The target was a Sel1 repeat family protein from Providencia.

Target sequence: MVELYHRALKNNNEDDNYALFSFFRIGCTDFKHLHNVKAAKEECALANFFLKRVLEINSNNGLALLFTGVNHQHGNEGSKKNMLEAISYYERAYHLHGNKVLVAGKNLSTIYLHGLGGIPQDFNKAKYYLEMVARDNPKGLDAYYLKNFDTYVDLLKISNEGDKCKQQDPNNRIWVKECNDKVEKQIETYLKKHRGNQKEEDAIG

Starting minibinder sequence: MISLILALVIFNKRFKFEDTLEQPVMKRSKSGKFVNFAIYDLDTQKKYVYQVYKDGTIKRKEVSLDTSTEDILNAEEIQ

Computed backbone of the complex, before any changes:
Amino acid sequence: MVELYHRALKNNNEDDNYALFSFFRIGCTDFKHLHNVKAAKEECALANFFLKRVLEINSNNGLALLFTGVNHQHGNEGSKKNMLEAISYYERAYHLHGNKVLVAGKNLSTIYLHGLGGIPQDFNKAKYYLEMVARDNPKGLDAYYLKNFDTYVDLLKISNEGDKCKQQDPNNRIWVKECNDKVEKQIETYLKKHRGNQKEEDAIG
Amino acid sequence: MISLILALVIFNKRFKFEDTLEQPVMKRSKSGKFVNFAIYDLDTQKKYVYQVYKDGTIKRKEVSLDTSTEDILNAEEIQ
């Protein structure tokens, strides 16, 4: 580790700096889970430092662009939360590398599908990115998502109405149960009405 | 019997749509009461099974890195 650290700083090697980024990112996550605030802060700062060095050496590094986008999406160490920056980094990673940086496309689809972080929900953009992500894995989960996209959106809307129901009185156990029972019935009715057109699979992946 | 699409909606709403470099996989349990999701979490470098029920309940259990995806997808109900 010490030798890798010195080599990464001295030789300006992209792979060495990425390896250190990866190492310190794991440490950052582990210390957060252990509630060691000081160690987490140090490891997260080092992770961010080496992530920036990777991009200084190669501004087109796909995984570094992806993780920079993740840092902006969540406001991780060294980054202020900024969803527009996150989208920009994901789009750069995905434009340059396509499904070699699959997660960038998945994150874009998810952001638009669920309207994350104040980004307006846009089912057309969500579907666009899902179509591209699913292209290289036609038996995978994303292809299943795409095949069943309209059903997914309809169920998502029903589920979201249930969440709004519960928020009217979230500490009232009777009210929350009534909201849940109503949503379950709506879902059962929806699925019964729409089940006849497709055979249901037992496993995806 | 839980619908795979419903399980996917429940799973995706509960969890932040984050940065796995792998495609997650899922399989309905033999009983049909829940759907198993096999997840490798890049941040923790750990494997998990998640069990999603139609009432929105999600159970989670860490599994050995040596556990195959097939064994995870066939996991018995978490107690």
């Amino acid at each position: 580790m010490v030798e890798l650290y010195h080599r990464a700083l001295k030789n300006n090697n992209e792979d060495d700096n990425y390896a250190l980024f990866s190492f310190f990112r794991i440490g950052c996550t582990d210390f957060k889970h252990l509630h060691n605030v000081k160690a987490a802060k140090e490891e997260c700062a080092l992770a961010n430092f080496f992530l920036k060095r990777v991009l200084e050496i190669n501004s087109n590094n796909g995984l570094a662009l992806l993780f920079t986008g993740v840092n902006h999406q969540h406001g991780n160490e060294g980054s202020k939360k900024n969803m527009l920056e996150a989208i920009s980094y994901y789009e750069r990673a995905y434009h340059l590398h396509g499904n070699k940086v699959l997660v960038a496309g998945k994150n874009l689809s998810t952001i638009y599908l669920h309207g994350l972080g104040g980004i307006p929900q846009d089912f057309n953009k969500a579907k666009y990115y899902l179509e591209m992500v699913a292209r290289d894995n036609p038996k995978g989960l994303d292809a299943y998502y795409l095949k069943n996209f309209d059903t997914y959106v309809d169920l998502l809307k029903i589920s979201n109405e249930g969440d709004k129901c519960k928020q009217q009185d979230p500490n009232n156990r009777i009210w929350v149960k009534e909201c849940n029972d109503k949503v379950e019935k709506q879902i059962e009715t929806y699925l019964k009405k729409h089940r006849g057109n497709q055979k249901e699979e037992d496993a995806i992946g | 019997m839980i619908s795979l699409i419903l399980a996917l909606v429940i799973f995706n709403k509960r969890f932040k749509f984050e940065d796995t470099l792998e495609q997650p996989v899922m399989k309905r349990s033999k009983s049909g009461k829940f759907v198993n999701f096999a997840i490798y979490d890049l941040d923790t470098q750990k494997k998990y099974v998640y069990q999603v029920y139609k009432d929105g309940t999600i159970k989670r259990k860490e599994v050995s890195l040596d556990t195959s995806t097939e064994d995870i997808l066939n996991a018995e109900e978490i107690q």

Nothing here was measured experimentally; all structures and binding effects were computational predictions.

In trial 1, the variant with Lys13Arg, Asp19Ser and Lys54Asn was predicted to be a far poorer binder than the starting design, which remained the reference (the best design so far). Lys13, on the binder's first helix, had hydrogen-bonded to target Ser159 and Asn160 and formed a salt bridge with Asp163. In the binder's loops, Asp19 had rested against target Val70, and Lys54 had paired with target Glu188. The variant could not be placed reliably, and no single mutation could be blamed.

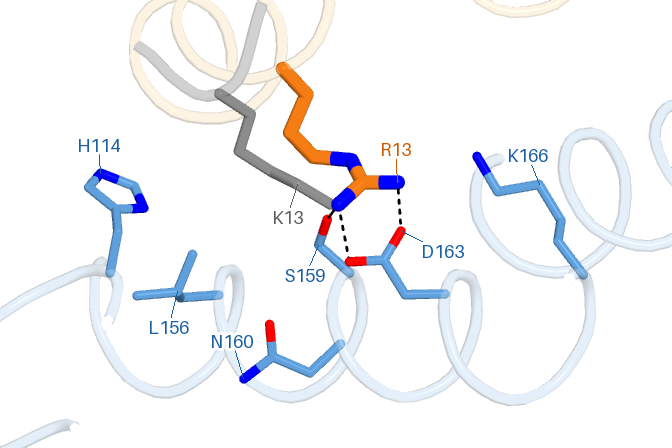
Lys13Arg (old side chain gray, new orange) is shown with target residues in blue, including Ser159, Asn160 and Asp163. Throughout, dashed lines are the polar contacts of just the one model drawn; the text goes by what most predictions agree on, which may be fewer bonds.

Given Lys13Arg, Asp19Lys and Thr20Asp in trial 2, binding was expected to be greatly diminished, and the reference stood. Besides altering position 13, this reversed a loop charge beside target Val70 and added an acid where binder Thr20 had grazed target Val103. Without a dependable pose, the cause stayed open.

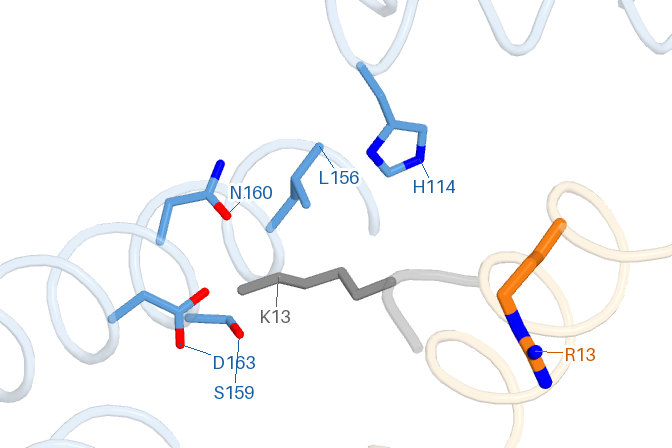
Lys13Arg, laid onto the earlier design's pose, appears with target Leu156, Ser159 and Asp163.

With Leu4Phe, Lys13Leu and Thr44Ser in trial 3, the predicted interaction suffered badly, and the mutations were dropped. The binder's helical Leu4 had lain against target Tyr144 and Asp202, while its loop residue Thr44 had only brushed target Thr29. Leucine could not supply Lys13's hydrogen bonds or charge, a plausible cost, although no trustworthy pose emerged to support that inference.

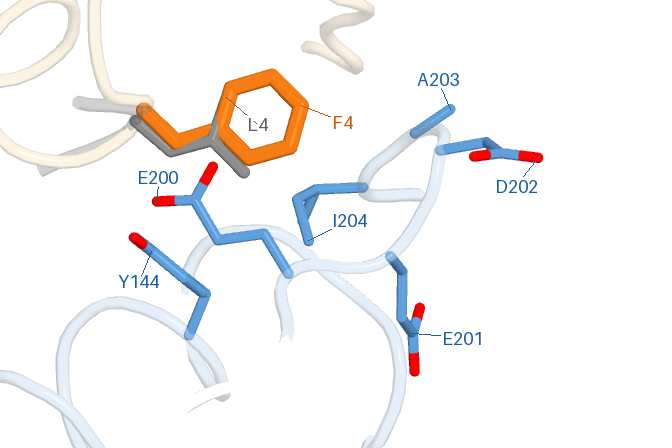
Leu4Phe is shown with target Tyr144 and the loop from Glu200 to Ile204.

In trial 4, the binder bearing Glu18Leu, Val25Ser and Arg28Glu was predicted to engage the target more tightly, and it became the reference. Binder loop position 18 lost a glancing contact with target Asn107, while position 25 stayed against target Gly205. On the first strand, Glu28 gave up arginine's salt bridges to target Glu200 and Asp202, keeping the backbone hydrogen bond to Asp202 but bringing like charge near Glu200. These local changes did not explain the gain. New contacts elsewhere, from binder Ile5 and Leu8 to target Tyr144 and from binder Lys16 to target His114, may have compensated.

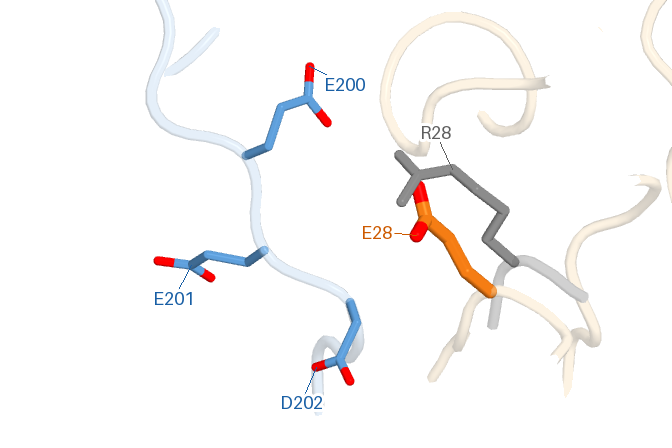
Arg28Glu is shown beside target Glu200, Glu201 and Asp202.

Owing to Thr20Ile in trial 5, the modelled complex weakened, so threonine stayed. This loop residue had packed against target Phe67, whereas isoleucine only skimmed target Val103 and Lys106. The larger side chain may have fitted poorly beside the ring, despite being more hydrophobic.

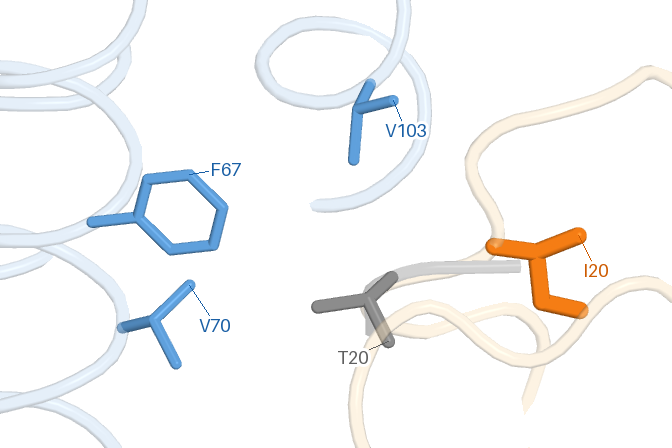
Thr20Ile appears with target Phe67, Val70 and Val103.

Under Lys13Arg alone, in trial 6, the predicted interaction was essentially unaffected, and the reference kept lysine. Arginine preserved the salt bridge to target Asp163 and the hydrogen bond to the backbone of Ser159, but lost those to the Ser159 and Asn160 side chains. A long, positive side chain apparently sufficed. This cast suspicion on the accompanying mutations in trials 1 and 2, although those had a different reference.

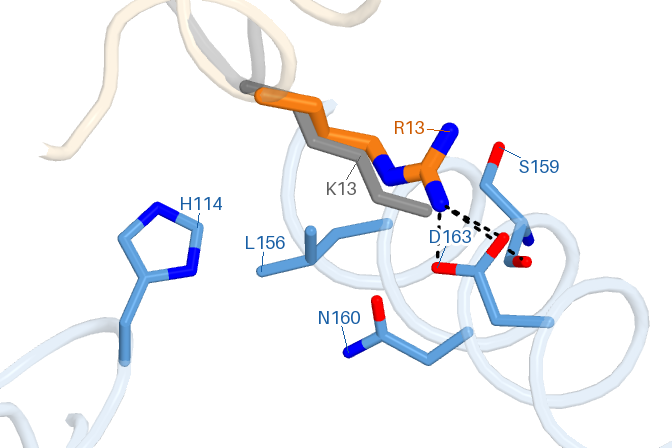
Lys13Arg is shown among target His114, Leu156, Ser159, Asn160 and Asp163.

In trial 7, the variant with Val9Phe, Met26Glu and Glu28Pro behaved in the prediction as a severely compromised binder and was set aside. On the helix, Phe9 kept valine's target partners, Tyr152, Leu155 and Leu156. On the strand, Glu26 gained a salt bridge to target Lys106 but lost methionine's packing against target Tyr144 and Ile204. The backbone hydrogen bonds to target Asp202 and Ile204 vanished, and the binder shifted. Proline lacks an amide hydrogen and suits strands poorly, so disrupted backbone pairing was a likely contributor, though no mutation was tested alone.

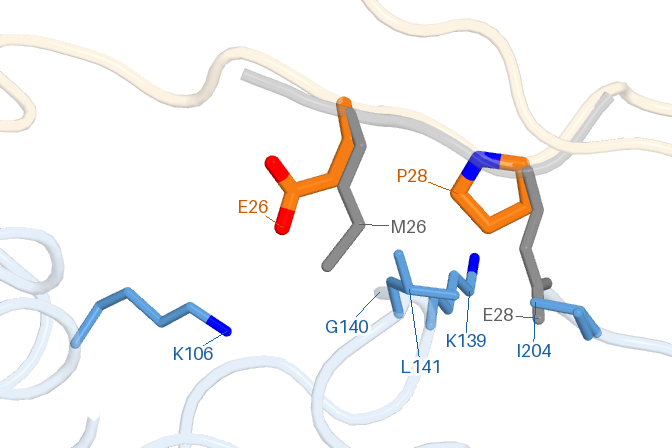
Met26Glu and Glu28Pro, with the old binder laid onto the new pose, appear with target Lys106, Leu141 and Ile204.

Given Asp43Glu in trial 8, binding was expected to improve, and this variant became the reference. The loop residue kept its salt bridge to target Arg25 and its packing against Phe67, and added a hydrogen bond to target Thr29. Glutamate's extra methylene probably supplied the reach while preserving the charge.

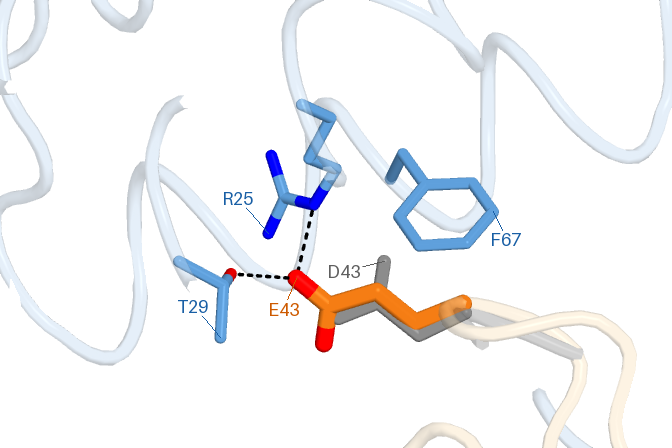
Asp43Glu is shown with target Arg25, Thr29 and Phe67.

With Phe37Tyr in trial 9, the computed interaction suffered, and phenylalanine was retained. From the binder's second strand, Phe37 had leaned on target Leu141, which tyrosine scarcely reached. The added hydroxyl may have been awkward beside this nonpolar residue.

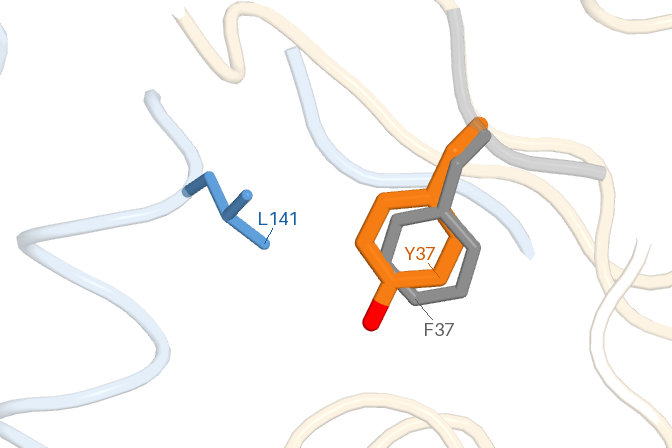
Phe37Tyr appears beside target Leu141.

In trial 10, the binder bearing Leu4Val, Asn12Leu and Lys54Met was predicted to hold the target far less tightly than the reference, which stood. Val4 touched target Tyr144 instead of the loop residues Glu201, Asp202 and Ile204. Further along the helix, Leu12 replaced a hydrogen bond to target Tyr152 with packing against Tyr145 and Tyr152. Met54 lost lysine's salt bridges to target Glu184 and Glu188. Nonpolar contact seemed a poor substitute for these polar interactions, but the individual costs were inseparable.

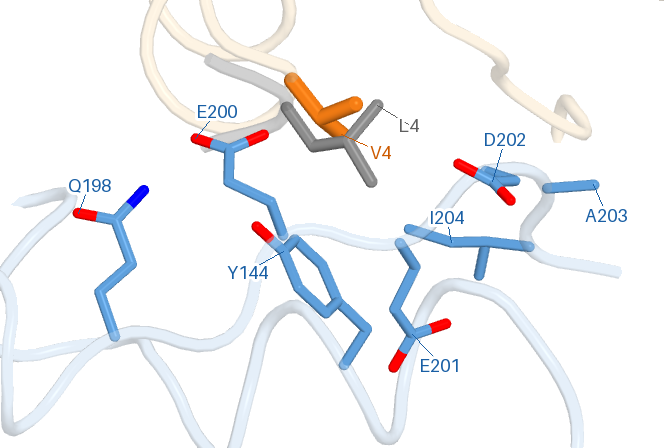
Leu4Val is shown with target Tyr144, Glu201, Asp202 and Ile204.

Owing to Ile5Arg, Leu6Arg and Phe17Val in trial 11, the modelled complex weakened sharply, and none was kept. Binder Ile5 had nestled among target Tyr144, Asn148, Thr151, Tyr152 and Leu155, with neighbouring Leu6 against target Ile187. The binder's loop residue Phe17 had contacted target His74 and Leu116. The variant's placement was uncertain, but burying charges on a hydrophobic helix face would probably have been costly.

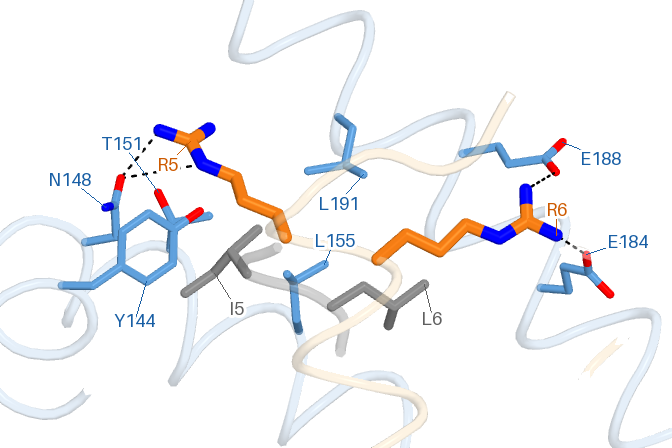
Ile5Arg and Leu6Arg appear with target residues including Tyr144, Leu155, Glu188 and Leu191.

Under Thr44Leu in trial 12, predicted binding was about the same, leaving the reference unchanged. Both side chains made only marginal contact with target Ile26, suggesting that this loop position contributed little.

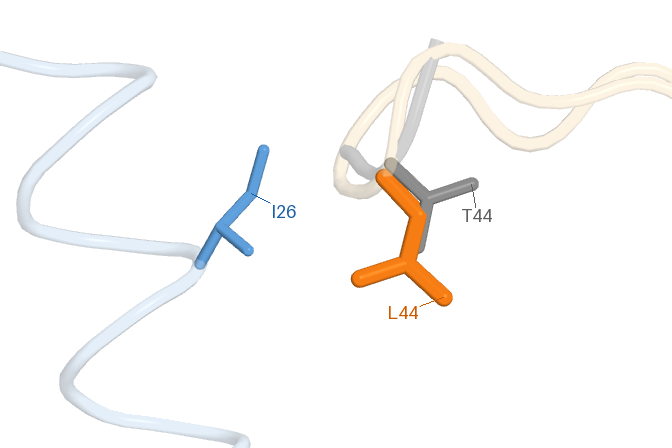
Thr44Leu is shown beside target Ile26.

In trial 13, the variant with Asp19Pro, Ser25Gly and Glu28Arg was modelled as an improved binder and became the reference. Pro19 exchanged a hydrogen bond to target His74 for packing against it, while keeping contact with target Val70 and a backbone hydrogen bond to Asn107. Gly25 made only faint contacts, and the restored Arg28 regained salt bridges to target Glu200 and Asp202. A stiffer loop and complementary charge could both have helped, but neither was isolated.

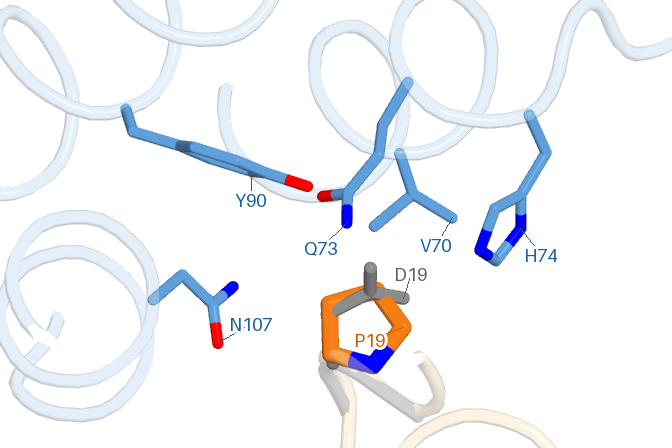
Asp19Pro appears with target Val70, Gln73, His74, Tyr90 and Asn107.

Given Pro19Ser, Thr20Ser and Glu43Asp in trial 14, binding was expected to be little altered, and the reference stayed. Ser19 hydrogen-bonded to target Gln73 and His74, and Ser20 still met target Phe67. Asp43 kept its salt bridge to target Arg25 but lost the bond to Thr29, so gains and losses may have cancelled. The apparent tolerance of Ser19 also made Lys54Asn a stronger suspect in trial 1.

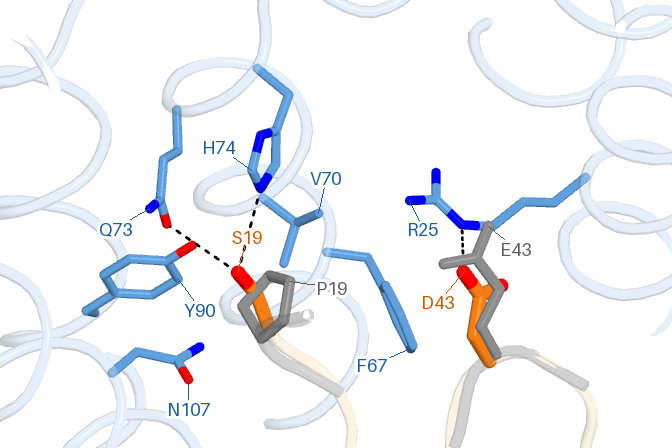
Pro19Ser and Glu43Asp are shown with target Arg25, Phe67, Gln73 and His74.

With Arg28Lys, Tyr53Arg and Leu65Pro in trial 15, the computed interaction was largely unaffected, and the mutations were not adopted. Lys28 maintained the salt bridges to target Glu200 and Asp202, suggesting that either positive residue served. Binder positions 53, on the third strand, and 65, in a loop, had no lasting target contact before or after.

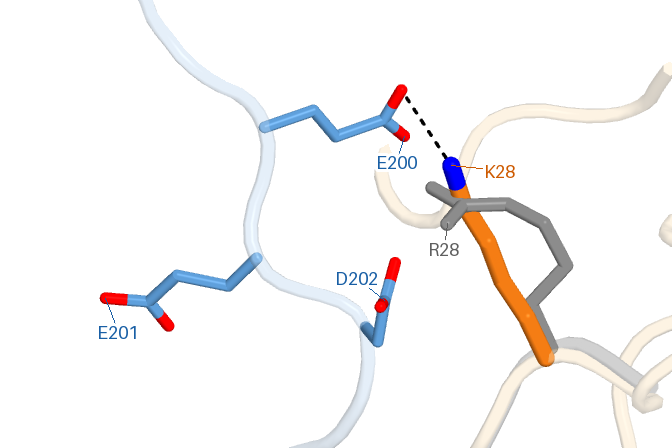
Arg28Lys appears with target Glu200, Glu201 and Asp202.

The best design overall came from trial 13. It differed from the start by Glu18Leu, Asp19Pro, Val25Gly and Asp43Glu, and was predicted to bind far better, with a confidently modelled interface.

Final sequence: MISLILALVIFNKRFKFLPTLEQPGMKRSKSGKFVNFAIYDLETQKKYVYQVYKDGTIKRKEVSLDTSTEDILNAEEIQ

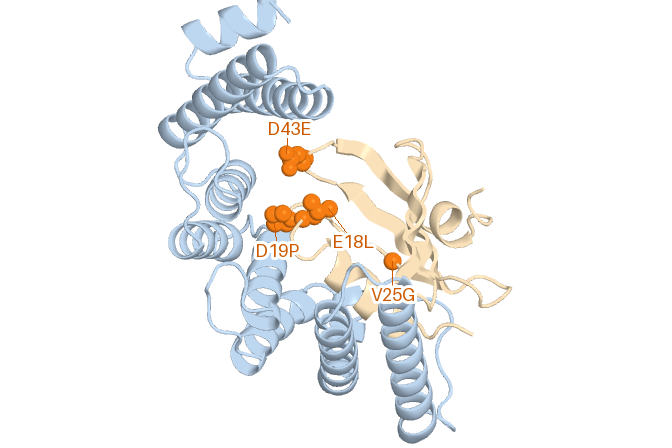
The whole final complex is shown with the target pale blue, the binder pale orange and the side chains that differ from the start as orange spheres.

Taken together, the predictions favoured a binder helix presenting hydrophobic Leu4, Ile5, Leu6, Leu8 and Val9 to the target surface around Tyr144, Tyr152, Leu155 and Ile187, supported by a hydrogen bond from binder Asn12. They also favoured a strand carrying nonpolar Met26 and pairing its backbone with target Asp202 and Ile204. Positive side chains suited binder positions 13, 28 and 54, opposite target Asp163, Glu200/Asp202 and Glu188 respectively, while glutamate at 43 suited target Arg25 and Thr29. Compact residues fitted binder positions 19 (proline or serine) and 20 (threonine or serine). Single mutations argued against isoleucine at 20 and tyrosine at 37. Combined mutations argued, less specifically, against charging the helix's hydrophobic face, disrupting the strand, or removing the polar interactions at binder positions 12, 13 and 54.